Scientist: The starting design is an antibody Fv against a 4'-phosphopantetheinyl transferase domain-containing protein from Enterococcus.

Target: MMDEAIIILKEQVGITTQETDWGFESVTAEREELDPTIIKVTNTDLPKLVLTHLYLYVEQESGKDFVVYFITDTTSSCEYTRGILVEGKLHWYSYGESHD

Starting design: VH: EVQLQESGPSLVKPSQTLSLTCSVTGDSIRRYLGSWIRKFPGNKLEYMGYIRITGKTYYHPSLKSRISITRDTSKNQYYLQLNSVTTEDTATYYCARDDFDYWGQGTSVTVSS VL: DIVLTQSPATLSVTPGDSVSLSCRASQSVEYFLHWYQQKSHESPRLLIKYIGTLASGIPSRFSGSGSGTDFTLSINSVETEDFGMYFCQQSLTSSLTFGGGTKLEIK

Backbone model:
């Protein structure tokens, strides 16, 4: 997932980064606890529990926050959605394909 | 070299608000989840809540009505407020970072008249 | 809340003994089970994450095993520095919980 976050940021925002530039956390969440911005763009019913994988890059000069997120099942085998938040606002998103 | 240090009052009167600060050195808190945990007399640990890298918070349901967790990334600090304390809130309070890889030294708080 | 029950409450051993500490969950926590050590007058220290992964800097005499609801922390050849409290903790649910602890003490 770190490699994917690096690629997504480069492709969708044009910023090149290395693994050491990123903060990372994965936390289980009930679907009711998810950021409403992320919920609105999810096109599948989420299970009661999901893993929320967040990757943070802070741009050195501007101090801008870029969060690449992945929402998966608790085994990380099924991905429901991914996206980018810039300063907490949704910039880009995509649906997962694993339920096919 | 990452270090966390809790600070705040050691004695608080019932019904008052407990306010604690966690000061972090050696790395930026902007990149990590921060947590608050307390240990009661008798060695019982209670998870209180966290603040994510996005600034979103989670609070344990038993505390939800009276807890607040915040941060100031420019000062590299986490904060805990616990309202309407009782003697049952007497504990050692810890801050921790990430998946609990780093813990503060703890600060002992007594709630007493 | 998921209740984690640790046994025994106290374990008295001589340095050099090998020991096993039990943690049982009231429902499956999948692989989201972690172990901490807390020595007297110190902060907790992460020993093992996700059942069996040693945290950075933890000696190989510590190991973890189990699945679902039944988990074990093993210490092969206890050293004098290992005496203290041991806690399990689950992170499957956002209401994270700790076990009641096992005290490892010198015989």
């Amino acid at each position: 997932m770190m490699d994917e976050a690096i690629i997504i940021l480069k492709e969708q925002v044009g910023i090149t980064t290395q693994e050491t530039d990123w903060g990372f956390e994965s936390v289980t969440a009930e679907r009711e606890e998810l950021d409403p911005t992320i919920i609105k763009v999810t096109n599948t019913d989420l299970p009661k529990l999901v893993l929320t994988h967040l990757y943070l890059y802070v741009e050195q000069e501007s101090g801008k926050d870029f969060v690449v997120y992945f929402i998966t099942d608790t085994t990380s085998s099924c991905e429901y959605t991914r996206g980018i938040l810039v300063e907490g606002k949704l910039h880009w998103y995509s649906y997962g394909e694993s339920h096919d | 070299e990452v270090q966390l240090q809790e600070s705040g009052p050691s004695l608080v009167k019932p019904s008052q608000t407990l306010s604690l600060t966690c000061s972090v050195t050696g790395d930026s808190i902007r990149r990590y989840l921060g947590s608050w945990i307390r240990k009661f007399p008798g060695n019982k640990l209670e998870y209180m809540g966290y603040i994510r890298i996005t600034g979103k918070t989670y609070y344990h349901p038993s505390l939800k009505s009276r807890i607040s967790i915040t941060r100031d990334t420019s000062k590299n600090q986490y904060y805990l407020q616990l309202n309407s304390v009782t003697t049952e809130d007497t504990a050692t309070y810890y801050c921790a970072r990430d998946d609990f890889d780093y813990w503060g030294q703890g600060t002992s708080v007594t709630v007493s008249s | 809340d998921i209740v984690l029950t640790q046994s025994p409450a106290t374990l008295s051993v001589t340095p050099g003994d090998s020991v096993s500490l039990s943690c049982r969950a009231s429902q499956s926590v999948e692989y989201f089970l972690h172990w901490y050590q807390q020595k007297s007058h110190e902060s907790p220290r992460l020993l093992i994450k996700y059942i069996g992964t040693l945290a950075s800097g933890i000696p190989s005499r510590f190991s973890g095993s189990g699945s679902g609801t039944d988990f074990t922390l093993s210490i092969n050849s206890v050293e004098t520095e290992d005496f203290g409290m041991y806690f399990c903790q689950q992170s499957l649910t956002s209401s994270l919980t700790f076990g009641g602890g096992t005290k490892l003490e010198i015989k």

How does it sit?

Colleague: All structures and outcomes here come from computation, with nothing measured. Numbering runs sequentially along the heavy chain (HC) and light chain (LC).

The HC lies along a target strand. HC Arg52 forms a salt bridge with target Glu25, while HC Ile53 hydrogen-bonds to that glutamate through its backbone and rests against target Leu54 and Leu56. Farther along, the backbone of LC Ser91 and Leu92 bonds to target Thr28, and LC Phe32 nestles among target Thr28, Leu51 and Thr74.

Scientist: What happens with LC Leu92 to Asn, in CDR-L3?

Colleague: It is predicted to impair binding severely. Leucine's backbone bonds to target Thr28, but with asparagine the complex cannot be placed reliably. Since both residues offer that backbone, the smaller, polar side chain is the likely problem.

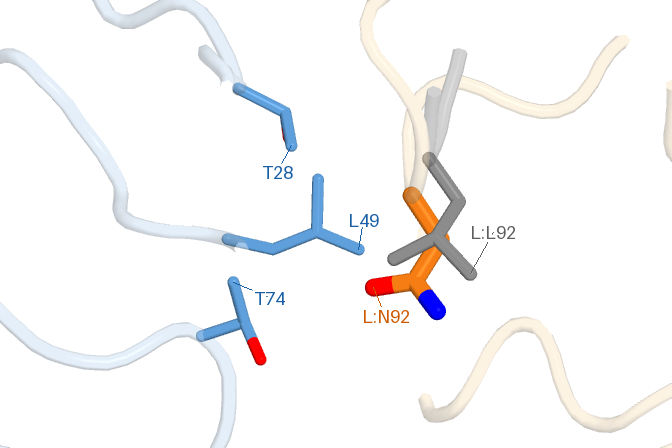
LC Leu92 to Asn near target Thr28, Leu49 and Thr74, with the old side chain gray, the new one orange and target residues blue. In every panel, a dashed line is a polar contact in that particular model; the text follows the consensus of the predictions, so the two can differ.

Scientist: And LC Leu92 to Phe with HC Tyr58 to Asp?

Colleague: The calculation disfavors the pair. Phenylalanine keeps the Thr28 bond and reaches target Leu49 and Thr74. In CDR-H2, aspartate loses tyrosine's contact with target Glu33, and HC Leu33 and Arg52 also lose packing. An acid near a glutamate could be costly, but neither mutation is isolated.

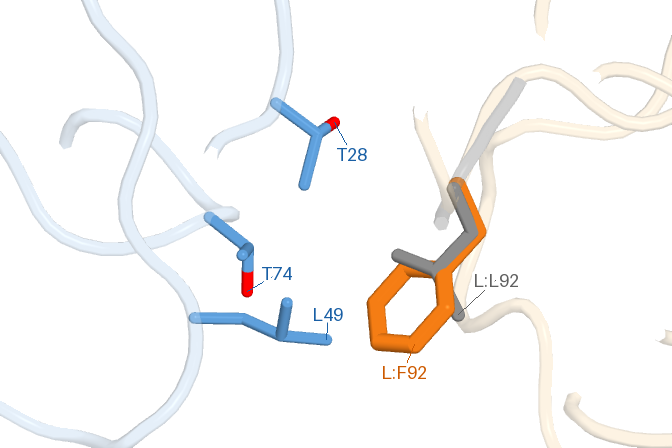
LC Leu92 to Phe near target Thr28, Leu49 and Thr74.

Scientist: What about LC Leu92 to Gln plus LC Thr93 to Ser?

Colleague: This variant is strongly disfavored. No dependable arrangement emerges to replace Leu92's bond and Thr93's faint contact with target Thr28. The resemblance to the asparagine result casts suspicion on a polar amide at 92, though serine may contribute.

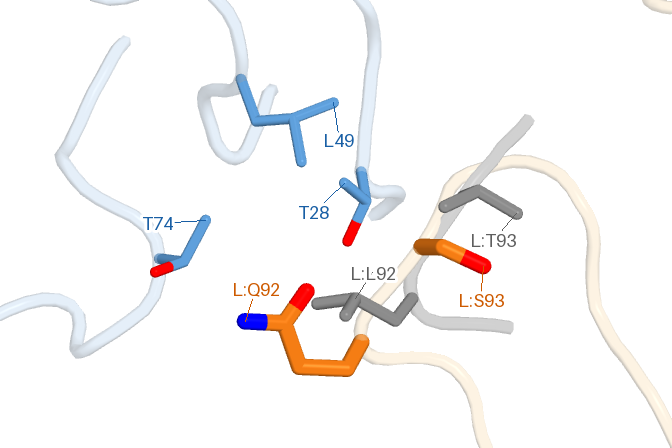
LC Leu92 to Gln and Thr93 to Ser near target Thr28, Leu49 and Thr74.

Scientist: How do HC Arg52 to Ile and LC Tyr31 to Arg fare?

Colleague: Predicted binding is about unchanged. Isoleucine keeps arginine's packing against target Glu25, Val27 and Leu54, but gives up the salt bridge and the hydrogen bonds to target Thr52. LC Arg31 bonds to the target Thr74 backbone as tyrosine does. The salt bridge seems dispensable, unless new backbone bonds involving HC Leu33 and Lys56 compensate.

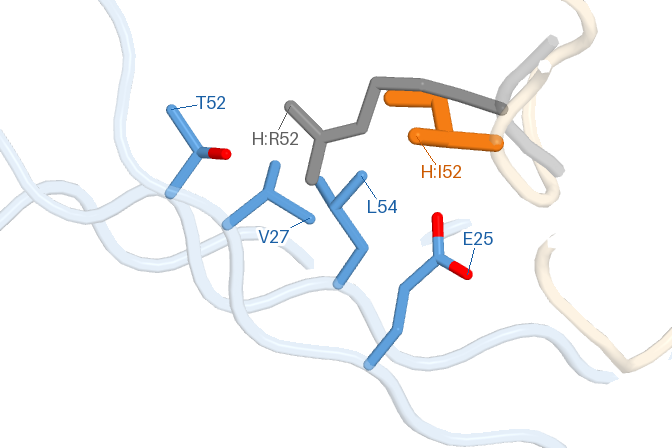
HC Arg52 to Ile near target Glu25, Val27, Thr52 and Leu54.

Scientist: What does LC Leu96 to Tyr do?

Colleague: It is predicted to improve binding and becomes the current lead. Leucine has no lasting target contact, while tyrosine just grazes target Val27, and HC Lys56 gains a bond to the target Glu33 backbone. The larger ring may help seat the loops, but these contacts hardly explain the gain.

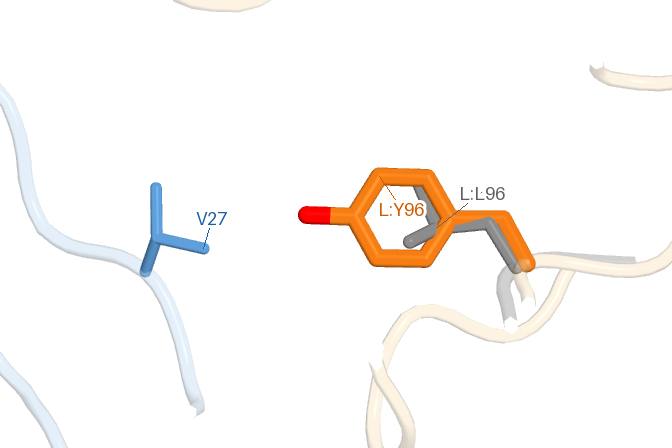
LC Leu96 to Tyr near target Val27.

Scientist: On that lead, what about HC Leu33 to Ser with LC Leu92 to Gln?

Colleague: The calculation disfavors them heavily. In the lead, HC Leu33 leans on target Glu25 and LC Leu92 on target Leu49, whereas the variant has no trustworthy placement. Both mutations remove hydrophobic surface, and glutamine at 92 again accompanies a large drop, so serine's own effect is unknown.

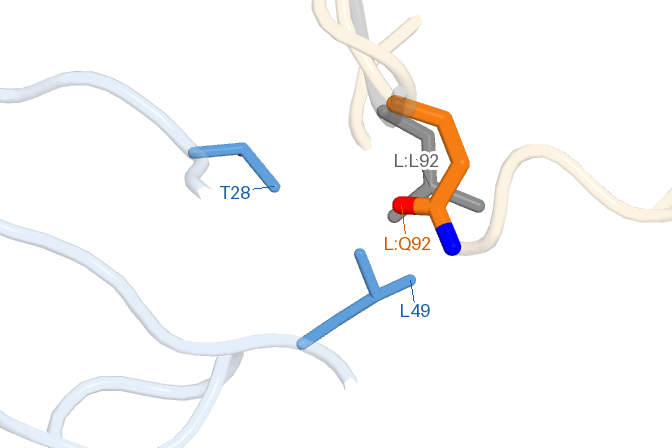
LC Leu92 to Gln near target Thr28 and Leu49.

Scientist: And HC Asp99 to Val with LC Phe32 to Gln?

Colleague: Together they are predicted to impair binding. HC position 99, in CDR-H3, makes no stable target contact either way. Glutamine trades the ring's packing against target Thr28, Leu51 and Thr74 for a bond to the Thr74 backbone. That lost packing is the likelier cause, although valine could act indirectly.

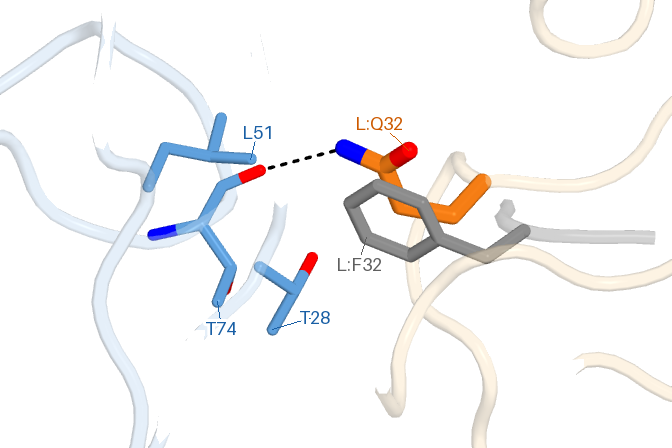
LC Phe32 to Gln near target Thr28, Leu51 and Thr74.

Scientist: What comes of LC Ser94 to Lys?

Colleague: The calculation is indifferent, so the lead stands. Serine's hydrogen bond to target Glu33 becomes a salt bridge with added packing. The charges match, but HC Arg30 and Arg52 lose contacts elsewhere, perhaps cancelling the benefit.

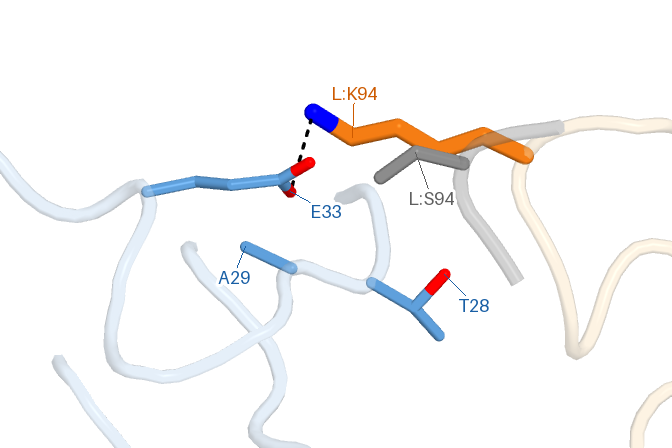
LC Ser94 to Lys near target Thr28, Ala29 and Glu33.

Scientist: How about HC Arg52 to Lys?

Colleague: That mutation is disfavored. Lysine retains the salt bridge to target Glu25 but loses target Val27, Leu54 and Thr52, and HC Leu33 slips off Glu25. Positive charge alone apparently cannot stand in for arginine.

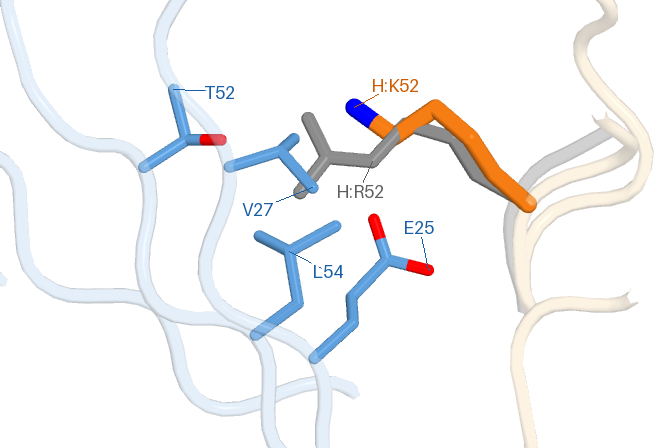
HC Arg52 to Lys near target Glu25, Val27, Thr52 and Leu54.

Scientist: And HC Arg52 to Ser with LC Ser95 to Pro?

Colleague: The calculation favors this pair, and both mutations enter the current lead. Serine replaces arginine's broad contacts with a hydrogen bond to target Glu25. LC position 95 stays clear of the target, though proline may stiffen CDR-L3. The credit cannot be divided, and the contacts do not explain why this variant gains where lysine loses.

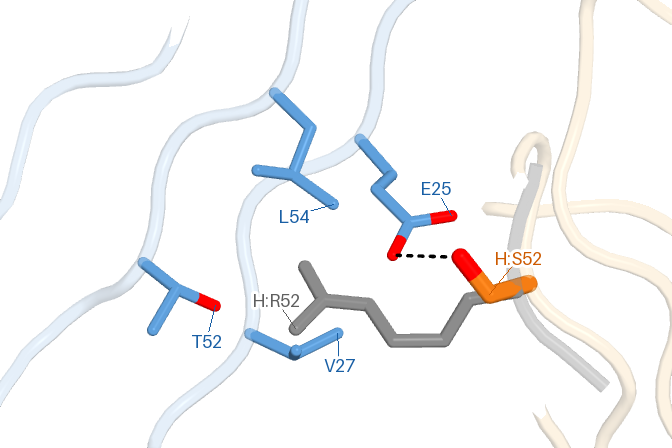
HC Arg52 to Ser near target Glu25, Val27, Thr52 and Leu54.

Scientist: What about HC Arg30 to Tyr and HC Ile53 to Lys?

Colleague: Predicted binding falls sharply, and the placement becomes uncertain. In the lead, Arg30 touches target Val58 and pairs with target Asp65, while Ile53 sits against target Phe24, Glu25, Leu54 and Leu56. Tyrosine cannot form that salt bridge, and lysine brings charge to a largely hydrophobic patch. Either could be responsible.

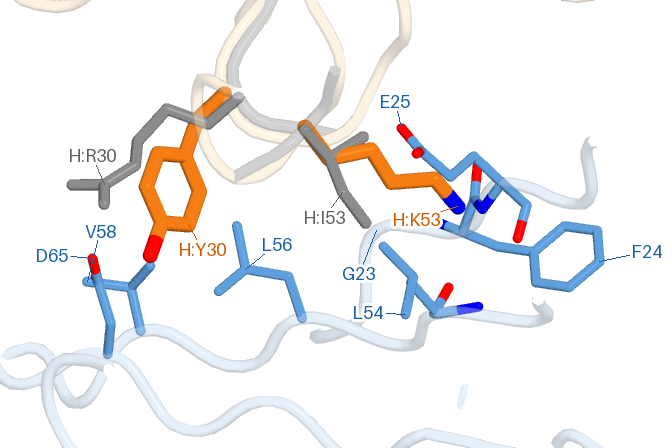
HC Arg30 to Tyr and Ile53 to Lys, laid onto the earlier design's pose, near target Phe24, Leu54, Leu56, Val58 and Asp65.

Scientist: What happens with LC Thr93 to Arg and LC Ser94 to Lys?

Colleague: The pair is predicted to improve binding, so both are carried forward. Arginine keeps threonine's contact with target Leu49 and adds a salt bridge to target Glu30. Lysine pairs with target Glu33, where serine in the preceding lead has no persistent contact. Positive charges plausibly suit this acidic stretch. Lysine alone is neutral on an earlier lead, which hints that arginine matters without isolating it.

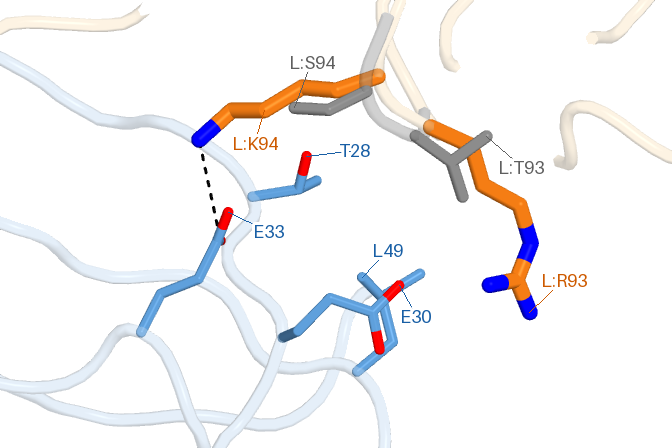
LC Thr93 to Arg and Ser94 to Lys near target Glu30, Glu33 and Leu49.

Scientist: And HC Gly34 to Arg with LC Thr53 to Glu?

Colleague: The prediction hardly moves, and neither is kept. Neither position engages the target before or after. Elsewhere, HC Tyr32 meets target Phe24 and HC Lys56 pairs with target Asp35, while HC Arg30 leaves target Val58, with no net benefit.

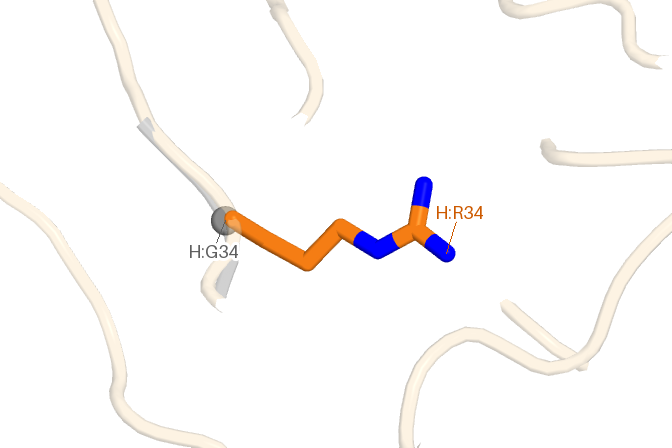
HC Gly34 to Arg, with no target residue close enough to draw.

Scientist: How does HC Leu33 to Ile compare?

Colleague: It comes out level with the lead. Both side chains rest against target Glu25, so this CDR-H1 position seems to accept either hydrophobic shape.

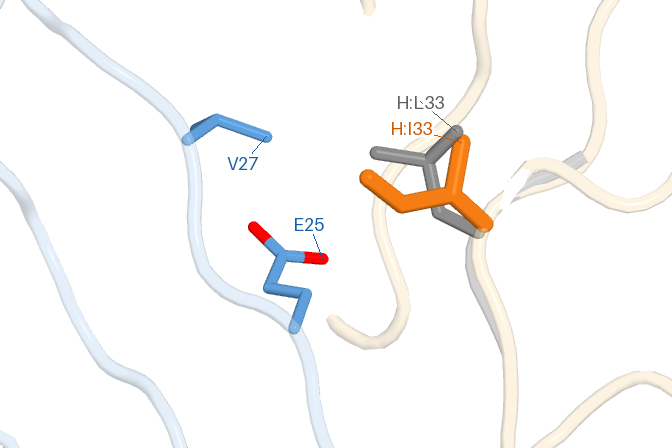
HC Leu33 to Ile near target Glu25 and Val27.

Scientist: And LC Gly52 to Ser?

Colleague: No real change in binding is predicted. This CDR-L2 position lies away from the target with either residue, so the added hydroxyl finds no partner there.

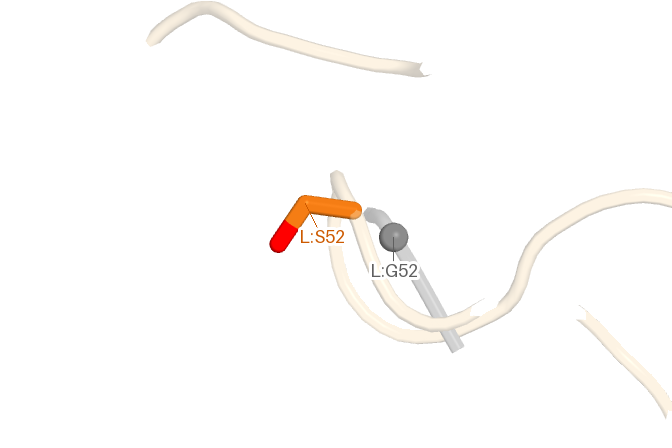
LC Gly52 to Ser, with no target residue close enough to draw.

Scientist: What about HC Ile53 to Pro with LC Phe32 to Asn?

Colleague: They are predicted to impair binding greatly, leaving no credible arrangement. Proline lacks the backbone NH that could bond to target Glu25 and covers less of the leucine patch than isoleucine. Asparagine removes the ring beside target Leu51. Each position also features in an earlier disfavored pair, but their shares remain unresolved.

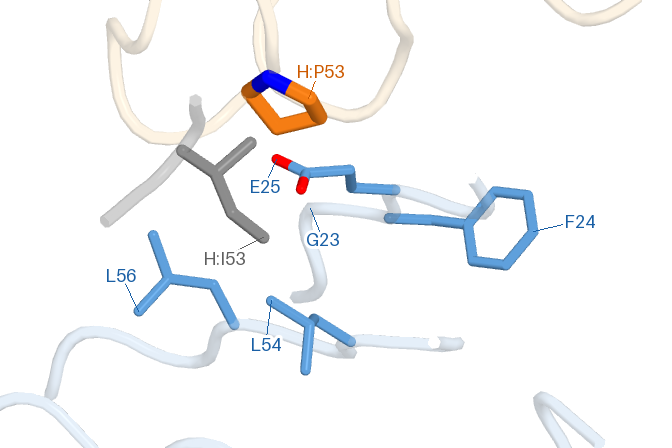
HC Ile53 to Pro near target Phe24, Glu25, Leu54 and Leu56.

Scientist: What if HC Leu33 to Ile is combined with HC Gly34 to Arg?

Colleague: The calculation again shows no preference. Isoleucine keeps the target Glu25 contact, and position 34 still makes none. LC Lys94 loses its salt bridge and HC Arg30 its Val58 contact, suggesting that neither interaction is essential.

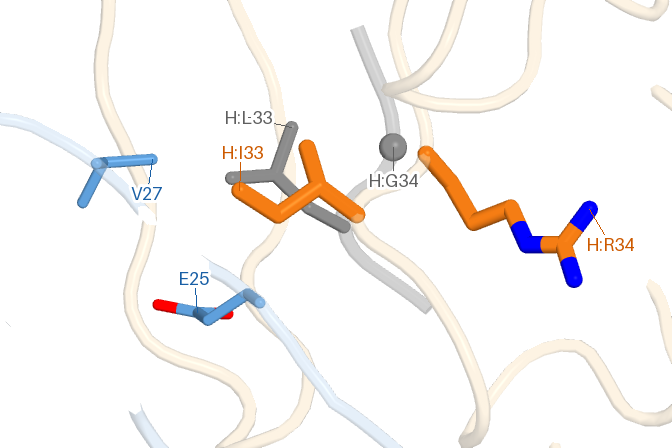
HC Leu33 to Ile and Gly34 to Arg near target Glu25 and Val27.

Scientist: And HC Asp98 to Glu with LC Leu92 to Tyr?

Colleague: Predicted binding holds steady, and the lead stays. Glutamate loses aspartate's marginal contact with target Phe24. Tyrosine preserves both the backbone bond to target Thr28 and the packing against Leu49, so an aromatic ring seems able to do leucine's job where the amides apparently cannot.

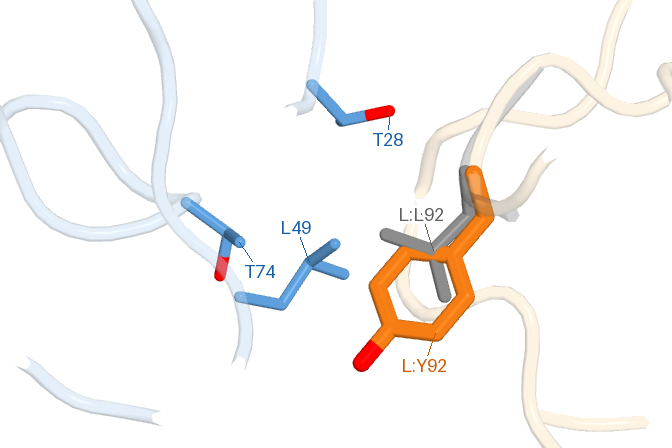
LC Leu92 to Tyr near target Thr28, Leu49 and Thr74.

Scientist: Which design comes out best overall?

Colleague: The one carrying HC Arg52 to Ser, with LC Thr93 to Arg, Ser94 to Lys, Ser95 to Pro and Leu96 to Tyr. It is strongly favored over the start, and its interface is predicted with confidence.

Final design: VH: EVQLQESGPSLVKPSQTLSLTCSVTGDSIRRYLGSWIRKFPGNKLEYMGYISITGKTYYHPSLKSRISITRDTSKNQYYLQLNSVTTEDTATYYCARDDFDYWGQGTSVTVSS VL: DIVLTQSPATLSVTPGDSVSLSCRASQSVEYFLHWYQQKSHESPRLLIKYIGTLASGIPSRFSGSGSGTDFTLSINSVETEDFGMYFCQQSLRKPYTFGGGTKLEIK

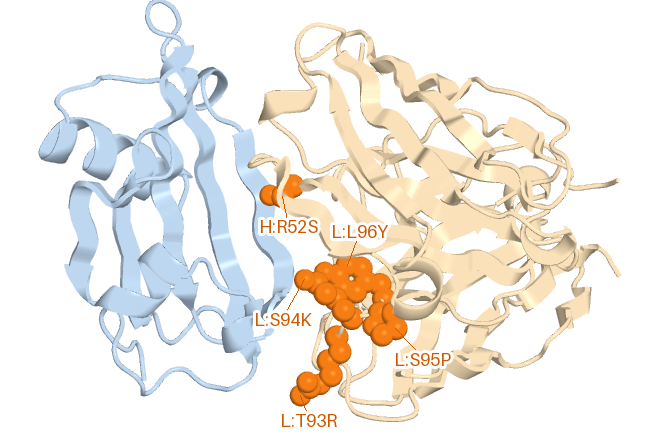
The whole final complex, with the target pale blue, the binder pale orange and side chains that differ from the start as orange spheres.

Scientist: So what does this target want from a binder?

Colleague: The predictions favor backbone hydrogen bonds to target Glu25 and Thr28, supported by hydrophobic side chains. That means isoleucine at HC 53 against target Leu54 and Leu56, phenylalanine at LC 32 against target Leu51, and leucine or tyrosine at LC 92 against target Leu49. HC 33 takes leucine or isoleucine.

Around these, they favor positive charges at LC 93 and 94, facing target Glu30 and Glu33, and the best design retains HC Arg30 opposite target Asp65. Tyrosine at LC 96 is favored, as is serine at HC 52 together with proline at LC 95.

The clearest things to avoid are asparagine at LC 92 and lysine at HC 52. On evidence from paired mutations only, the predictions also discourage glutamine at LC 92, amides at LC 32, and lysine or proline at HC 53.